Scientist: The target is a DUF4926 domain-containing protein from Pseudomonadota: MIYKQYSVVKLKKLNRDFCKEDSIFGDSLPKVGDEAAIVEVYTEPTIGYELECVSENGDTSWLVTFSPEDAVFEVVYEST

The starting binder is a nanobody, numbered sequentially rather than by an antibody scheme: QVQLVESGGGLVQAGGSLRLSCAASESIDSDGWIGWFRQAPGPEREFVATIRWSDGKTYYRNSVKGRFTISRDNAKNTVYLQMNNMKPEDTAVYYCAAEEGRGIAFFENWKYWGQGTQVTVSS

A model of the two together, with the target as the first chain:
């Protein structure tokens, strides 16, 4: 399953732990219920989604690269 | 092989401003990013700001947002960090780094690093 760049997903379940090294761009870590935009899609060496979660004031809460297996995603907005 | 050279560091009073420059020896990949990291004594290097070479998209560490501005001059292969309203906690060695479109969230993907420039903010 390959999501399109600039789609928005909600994290329904996390399948791995995250630490500070995973989120060098912000002060928090991914959690269930977060909504994040797919700002980049990487295909080499394997599929990776660069997800950005933004707080209410527009600051980046976290920017983390996910493998498709790292979470269960719900598409809340599909880019065309 | 890209070489990065920082300049513009120095001593500044709290509330003051300083501008850092990072000159790259050759053109950066269009998908690549140049960023600033900093290291105070003891702690690991922390992200400060980054800009994508092709379109100028930026990310900032939340604690510097609104105070620091990263910009680029593609013709000069140079990135600037304008630091305003500086605070003592901004004191650190500032490093320029380059990432080549493999993913900016992983520290390991930042392959090219400058030598660092000292910034000291006195109260």
């Amino acid at each position: 399953m390959i999501y399109k760049q600039y789609s928005v997903v909600k994290l329904k379940k996390l399948n791995r732990d995250f630490c500070k090294e995973d989120s060098i761009f912000g002060d928090s870590l991914p959690k269930v219920g977060d909504e994040a935009a797919i700002v980049e899609v990487y295909t080499e060496p394997t599929i990776g989604y660069e997800l950005e979660c933004v707080s209410e004031n527009g600051d980046t809460s976290w920017l983390v690269t996910f493998s498709p297996e790292d979470a269960v995603f719900e598409v809340v907005y599909e880019s065309t | 092989q890209v070489q990065l050279v920082e300049s513009g560091g120095g001593l500044v009073q709290a509330g003051g401003s300083l501008r850092l420059s990072c000159a790259a020896s050759e053109s950066i990949d269009s998908d690549g990013w140049i960023g600033w990291f900093r290291q105070a004594p003891g702690p690991e290097r922390e992200f400060v700001a980054t800009i994508r070479w092709s379109d100028g998209k930026t990310y900032y560490r939340n604690s510097v947002k609104g105070r620091f501005t990263i910009s680029r001059d593609n013709a000069k292969n140079t990135v600037y960090l304008q630091m305003n309203n500086m605070k003592p906690e901004d004191t650190a060695v500032y490093y320029c780094a380059a990432e080549e479109g493999r993913g900016i969230a992983f520290f390991e993907n930042w392959k090219y690093w400058g030598q660092g420039t000292q910034v000291t903010v006195s109260s």

Where does it sit?

Colleague: On strands and loops where the target's hydrophobic Ile24, Phe25, Leu63 and Val64 lie alongside acidic residues. The binder's Ile104 rests on that patch, and its Arg52 pairs with target Glu40. All structures here are predicted, and the binding outcomes are computed from them, not measured.

Scientist: Does changing Ala105 to Asp and Phe106 to Asn, in the binder's CDR3, enhance binding?

Colleague: Yes, predicted binding improves, making this the incumbent, the design later changes build on. Ala105 lay against target Val64; Asp105 also reaches target Leu63 and hydrogen-bonds to the backbone and side chain of target Thr65, which residue 106 lets go. Those bonds may outweigh repulsion from nearby target Glu50.

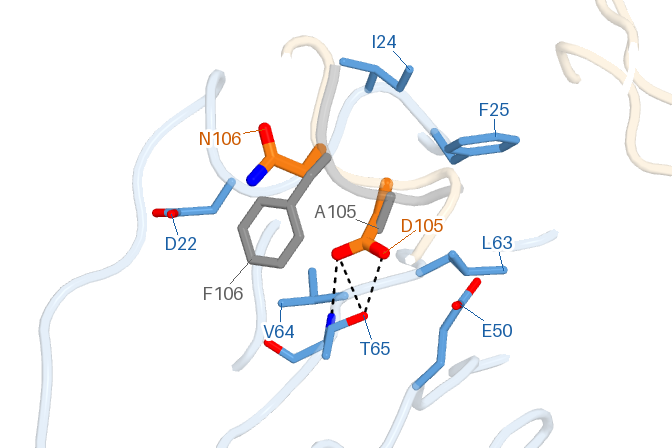
Ala105 to Asp and Phe106 to Asn near target Thr65, with old side chains gray, new ones orange and target residues blue. In every panel, a dashed line is a polar contact in that particular model; only those that persist from model to model count as bonds in the text.

Scientist: With Lys57 to Leu in CDR2, does binding drop?

Colleague: Yes, it is predicted to drop. Lys57 only grazed target Val39, and the variant has no reliable placement, so the contacts leave this unexplained.

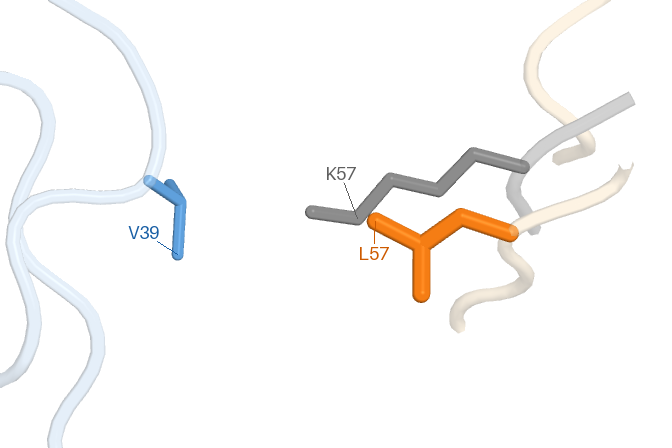
Lys57 to Leu beside target Val39.

Scientist: What should I expect from Thr50 to Ala, Tyr59 to Arg, Arg102 to Lys and Ile104 to Asp?

Colleague: Expect greatly diminished binding, with no dependable pose. Thr50, Tyr59 and Ile104 all leaned on target Phe25, and putting charges against that hydrophobic ring is plausibly costly.

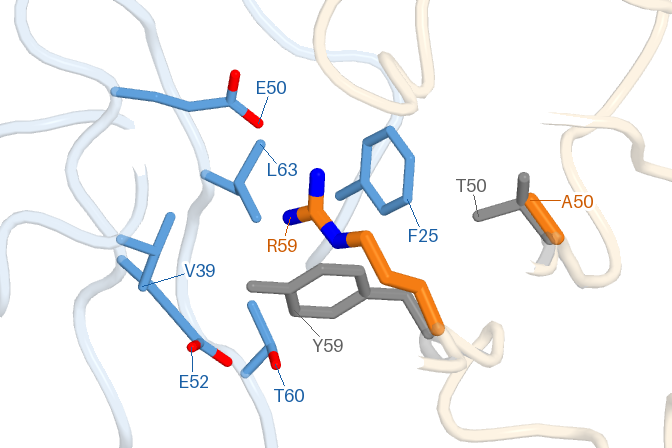
Tyr59 to Arg and Thr50 to Ala near target Phe25 and Leu63.

Scientist: Are Gly32 to Ser, Asp55 to Asn, Lys57 to Leu and Tyr59 to Leu likely to strengthen binding?

Colleague: Yes, likely, and this becomes the incumbent. Asn55 gains a hydrogen bond to target Glu40, which aspartate might have repelled. Leu57 packs against target Val39, while Leu59 keeps only target Leu63 among tyrosine's partners. Ser32 makes no lasting contact, but neighbouring Trp33 now engages target Glu40 and Tyr42. Leu57 lost alone, so its value apparently depends on context.

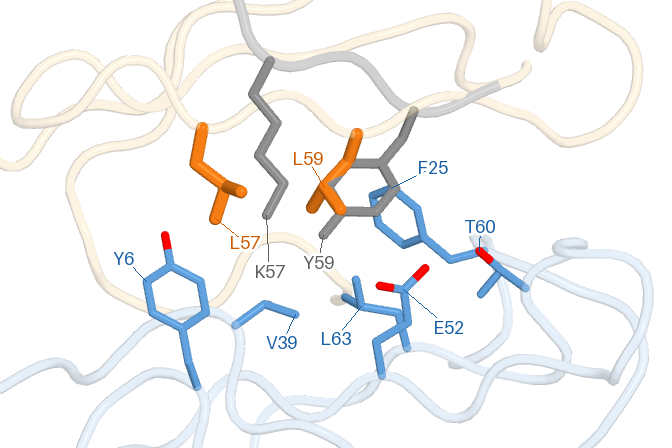
Tyr59 to Leu and Lys57 to Leu near target Val39 and Leu63.

Scientist: Do Arg52 to Phe, Leu57 to Gln, Gly101 to Glu and Ile104 to Leu give a stronger or weaker binder?

Colleague: A far weaker one is predicted, without a settled pose. Phenylalanine cannot replace Arg52's salt bridge to target Glu40, and Glu101 adds negative charge where glycine brushed target Glu44; both may contribute.

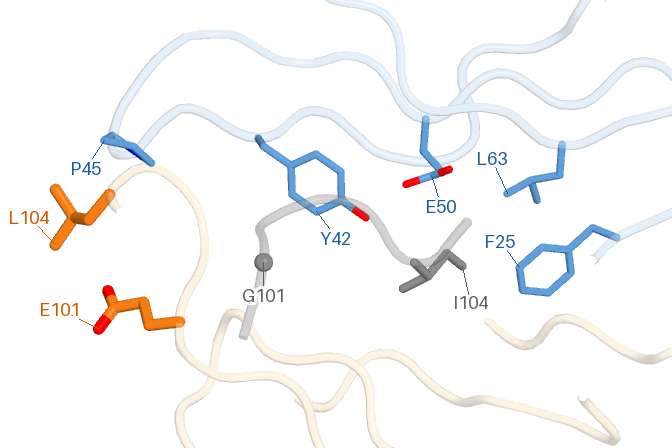
Ile104 to Leu and Gly101 to Glu near target Phe25 and Tyr42.

Scientist: Does Ile28 to Leu in CDR1 enhance binding?

Colleague: No, it reduces predicted binding. Neither residue steadily touches the target, so contacts offer no explanation.

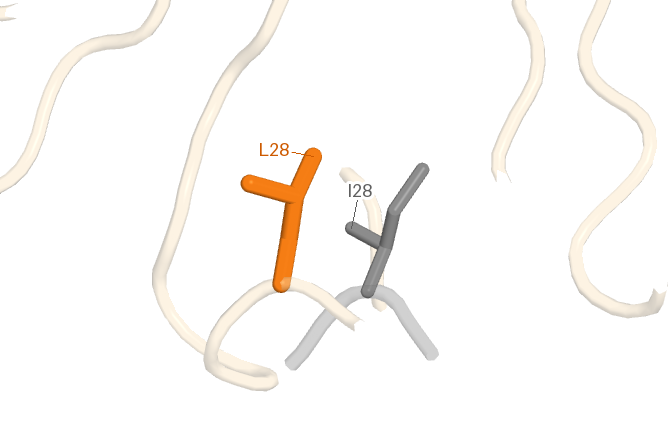
Ile28 to Leu, with no target residue close enough to draw.

Scientist: Judge Arg52 to Lys with Asp105 to Ala: does binding drop?

Colleague: No, modelled binding holds steady, and the incumbent stays. Lys52 preserves the salt bridge to target Glu40. Ala105 loses the bonds to target Thr65 but gains a backbone hydrogen bond with target Ile24, perhaps compensating.

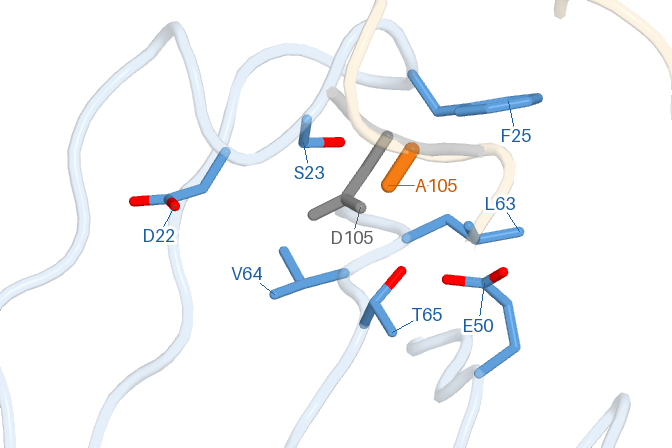
Asp105 to Ala near target Leu63, Val64 and Thr65.

Scientist: What is the expected effect of Arg52 to Glu with Asp105 to Gln?

Colleague: Binding is expected to fall sharply, and no credible pose emerges. An acid replaces the positive partner of target Glu40, probably turning attraction into repulsion. The longer Gln105 may also fit target Thr65 poorly.

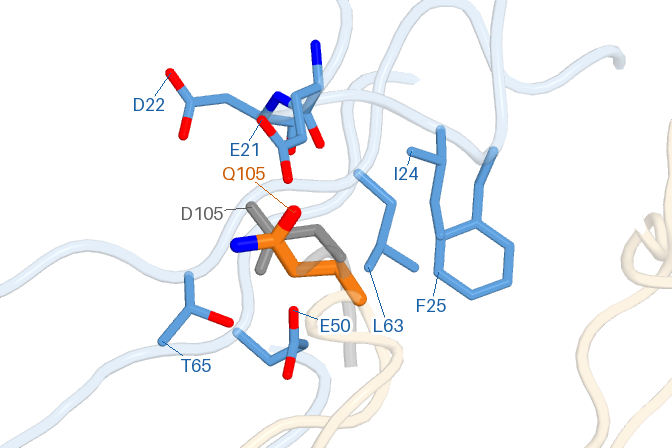
Asp105 to Gln near target Glu50 and Thr65.

Scientist: Are Arg52 to Lys, Leu57 to Arg, Leu59 to Tyr and Asp105 to Ala likely to strengthen binding?

Colleague: No, they are predicted to weaken it. Lys52 and Ala105 were neutral together, which points to the other changes. Tyr59 touches more of the target than leucine did, but Arg57 only skims target Val39, and the binder's Trp33 and Lys65 lose hydrogen bonds.

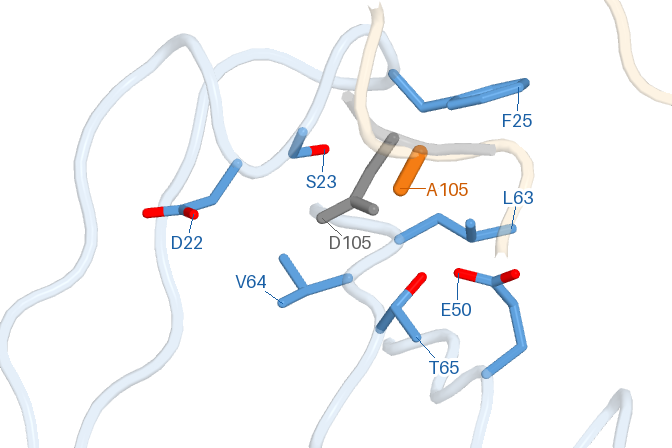
Asp105 to Ala near target Phe25, Leu63 and Val64.

Scientist: Stronger or weaker with Asn55 to Ser, Arg102 to Trp, Ile104 to Arg and Asp105 to Leu?

Colleague: Weaker, by prediction. Ser55 loses the hydrogen bond to target Glu40, Arg104 leaves target Phe25 and Leu63, and Leu105 forfeits the bonds to target Thr65. New contacts from Trp102 and Arg104 to target Glu44 apparently cannot compensate.

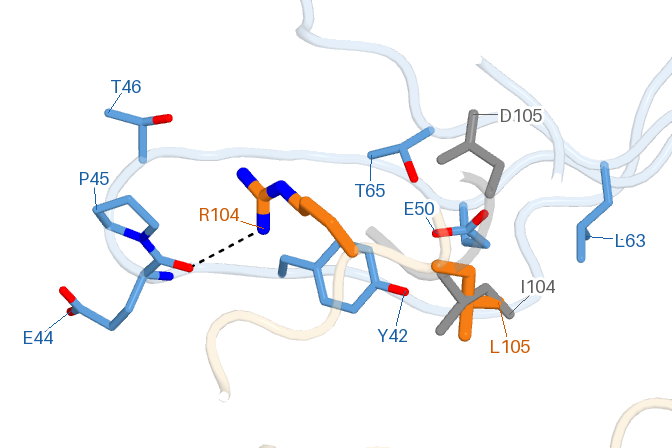
Asp105 to Leu and Ile104 to Arg near target Tyr42, Glu50 and Thr65.

Scientist: Does Arg102 to Tyr with Ile104 to Met enhance binding?

Colleague: No, computed binding is much reduced, and the placement is uncertain. Arg102 lay against target Pro45, and Ile104 against target Phe25, Glu50 and Leu63. Losing either the positive charge or isoleucine's branched shape could matter.

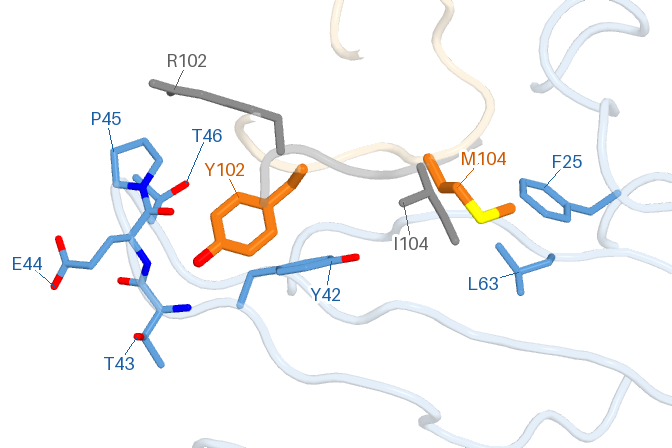
Ile104 to Met and Arg102 to Tyr near target Phe25 and Pro45.

Scientist: Does binding drop with Leu59 to Tyr, Gly101 to Tyr, Gly103 to Arg and Ile104 to Phe?

Colleague: Yes, steeply in the prediction, which finds no convincing pose. Both glycines lightly touched target Tyr42, so bulky replacements, alongside a ring at 104, may crowd CDR3.

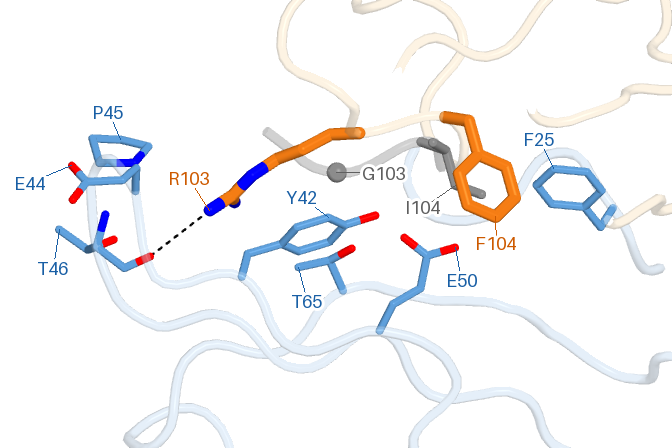
Ile104 to Phe and Gly103 to Arg near target Phe25 and Tyr42.

Scientist: What should Leu57 to Met with Gly103 to Ala do?

Colleague: They are expected to diminish binding greatly. Yet Met57 keeps target Val39 and adds target Tyr6, while Ala103 presses on target Thr65, which glycine only brushed. Contacts don't explain the loss; perhaps the loop needs glycine's flexibility.

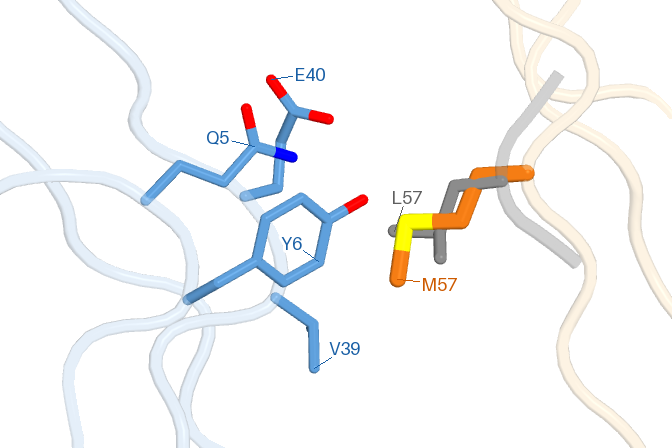
Leu57 to Met near target Tyr6 and Val39.

Scientist: Is Asn106 to Arg likely to strengthen binding?

Colleague: Yes, that is the prediction, and it becomes the incumbent. Asn106 had no steady partner, whereas the long, positive arginine forms a salt bridge with target Asp22, a likely source of the gain. The binder's Phe47 and Asp105 also pick up contacts with target Ile24.

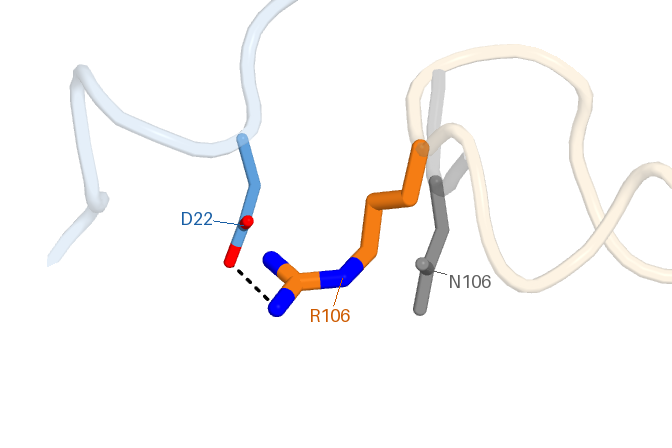
Asn106 to Arg beside target Asp22.

Scientist: Is the binder stronger or weaker with Ser54 to Asp, Gly101 to Pro, Ile104 to Leu and Asp105 to Asn?

Colleague: Much weaker, as modelled, with no trustworthy pose. Asp54 puts an acid where serine grazed target Glu40, and proline may distort the loop that holds residues 104 and 105 against target Leu63.

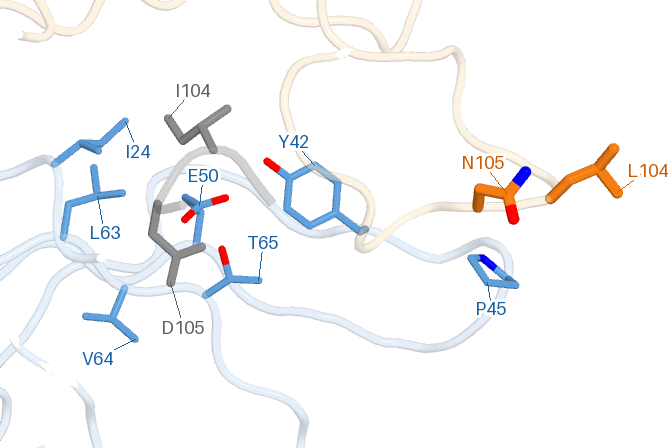
Asp105 to Asn and Ile104 to Leu near target Leu63 and Thr65.

Scientist: Does Phe107 to Leu enhance binding?

Colleague: No, predicted binding is about the same, so Phe107 stays. Its ring packs against target Ile24, which leucine scarcely reaches, suggesting that this contact contributes little.

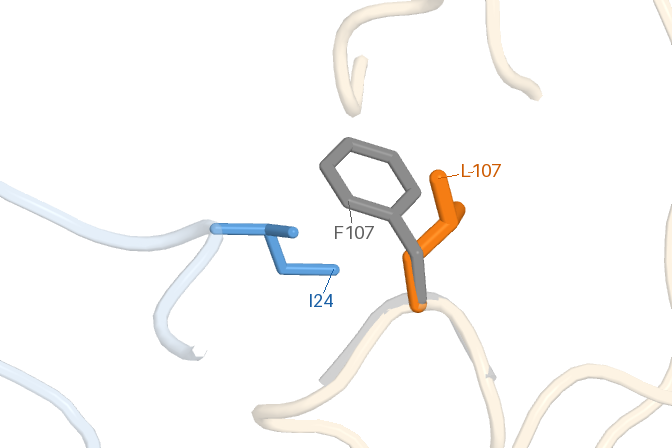
Phe107 to Leu beside target Ile24.

Scientist: Judge a round with Arg52 to Leu, Gly101 to Ala, Arg102 to Tyr and Trp110 to Phe: does binding drop?

Colleague: Yes, a large drop is predicted, and the pose is unresolved. Removing Arg52's salt bridge to target Glu40 is a plausible cause, though the lightly contacting CDR3 residues could matter for loop shape.

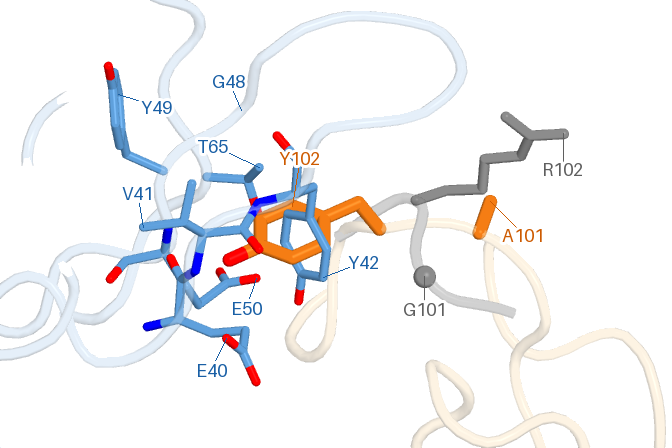
Arg102 to Tyr and Gly101 to Ala near target Tyr42 and Glu50.

Scientist: What is the expected effect of Asn109 to Thr?

Colleague: Much weaker binding is expected, with no clear placement. Asn109 has no steady target contact to explain this; it might support CDR3's conformation.

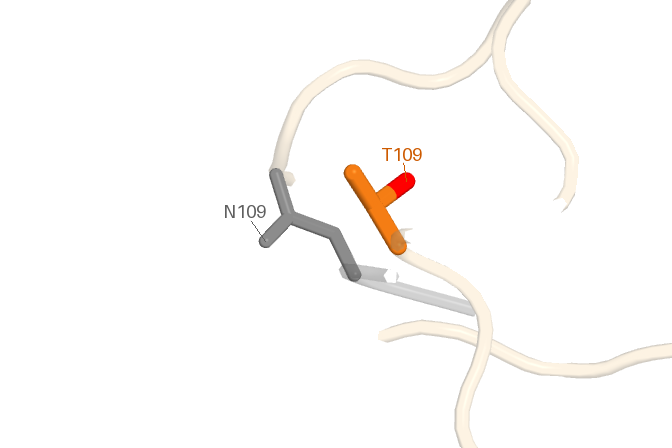
Asn109 to Thr, with no target residue close enough to draw.

Scientist: Is Ile28 to Leu together with Asn109 to Thr likely to strengthen binding?

Colleague: No, predicted binding is far weaker. Neither position holds the target before or after, but the pose shifts: Trp33 loses target Glu40 and Tyr42, and Phe37 loses target Ile24. The effect looks indirect.

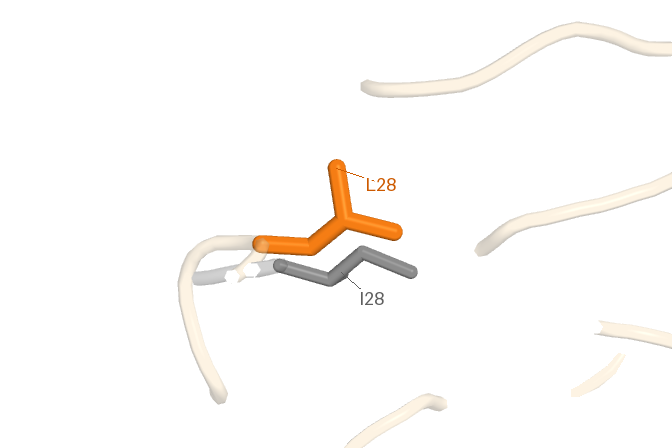
Ile28 to Leu, shown without target residues.

Scientist: Which design is best overall?

Colleague: The incumbent from the Asn106 to Arg round: QVQLVESGGGLVQAGGSLRLSCAASESIDSDSWIGWFRQAPGPEREFVATIRWSNGLTLYRNSVKGRFTISRDNAKNTVYLQMNNMKPEDTAVYYCAAEEGRGIDRFENWKYWGQGTQVTVSS

It carries Ser32, Asn55, Leu57, Leu59, Asp105 and Arg106. Its predicted binding is far better than the starting design's, with moderate confidence in the interface.

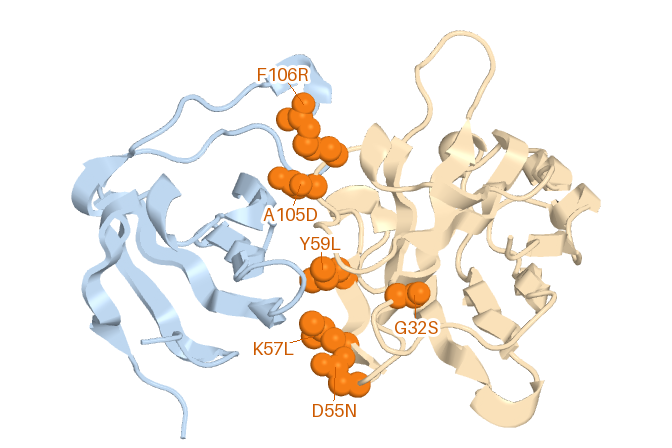
The final complex, target pale blue and binder pale orange, with side chains that differ from the start as orange spheres.

Scientist: What does this target want from a binder?

Colleague: The predictions favor positive partners for its acids: Arg106 for target Asp22, and Arg52, or perhaps lysine, for target Glu40, supported by Trp33 and a neutral hydrogen-bond donor, Asn55.

They also favor hydrophobic cover: Ile104 on target Phe25 and Leu63, framework Phe37 and Phe47 on target Ile24, and leucines at 57 and 59, though those won only within a group. Asp105 supplies hydrogen bonds to target Thr65, but alanine is tolerated alongside Lys52. Framework Asn62 and Lys65 bond to the loop around target Thr60.

They disfavor acidic or hydrophobic residues at 52 and replacements for Gly101, Gly103 or Ile104, although none of those changes comes alone. Ile28 and Asn109 are also best kept, since even conservative changes away from the contacts can lower predicted binding.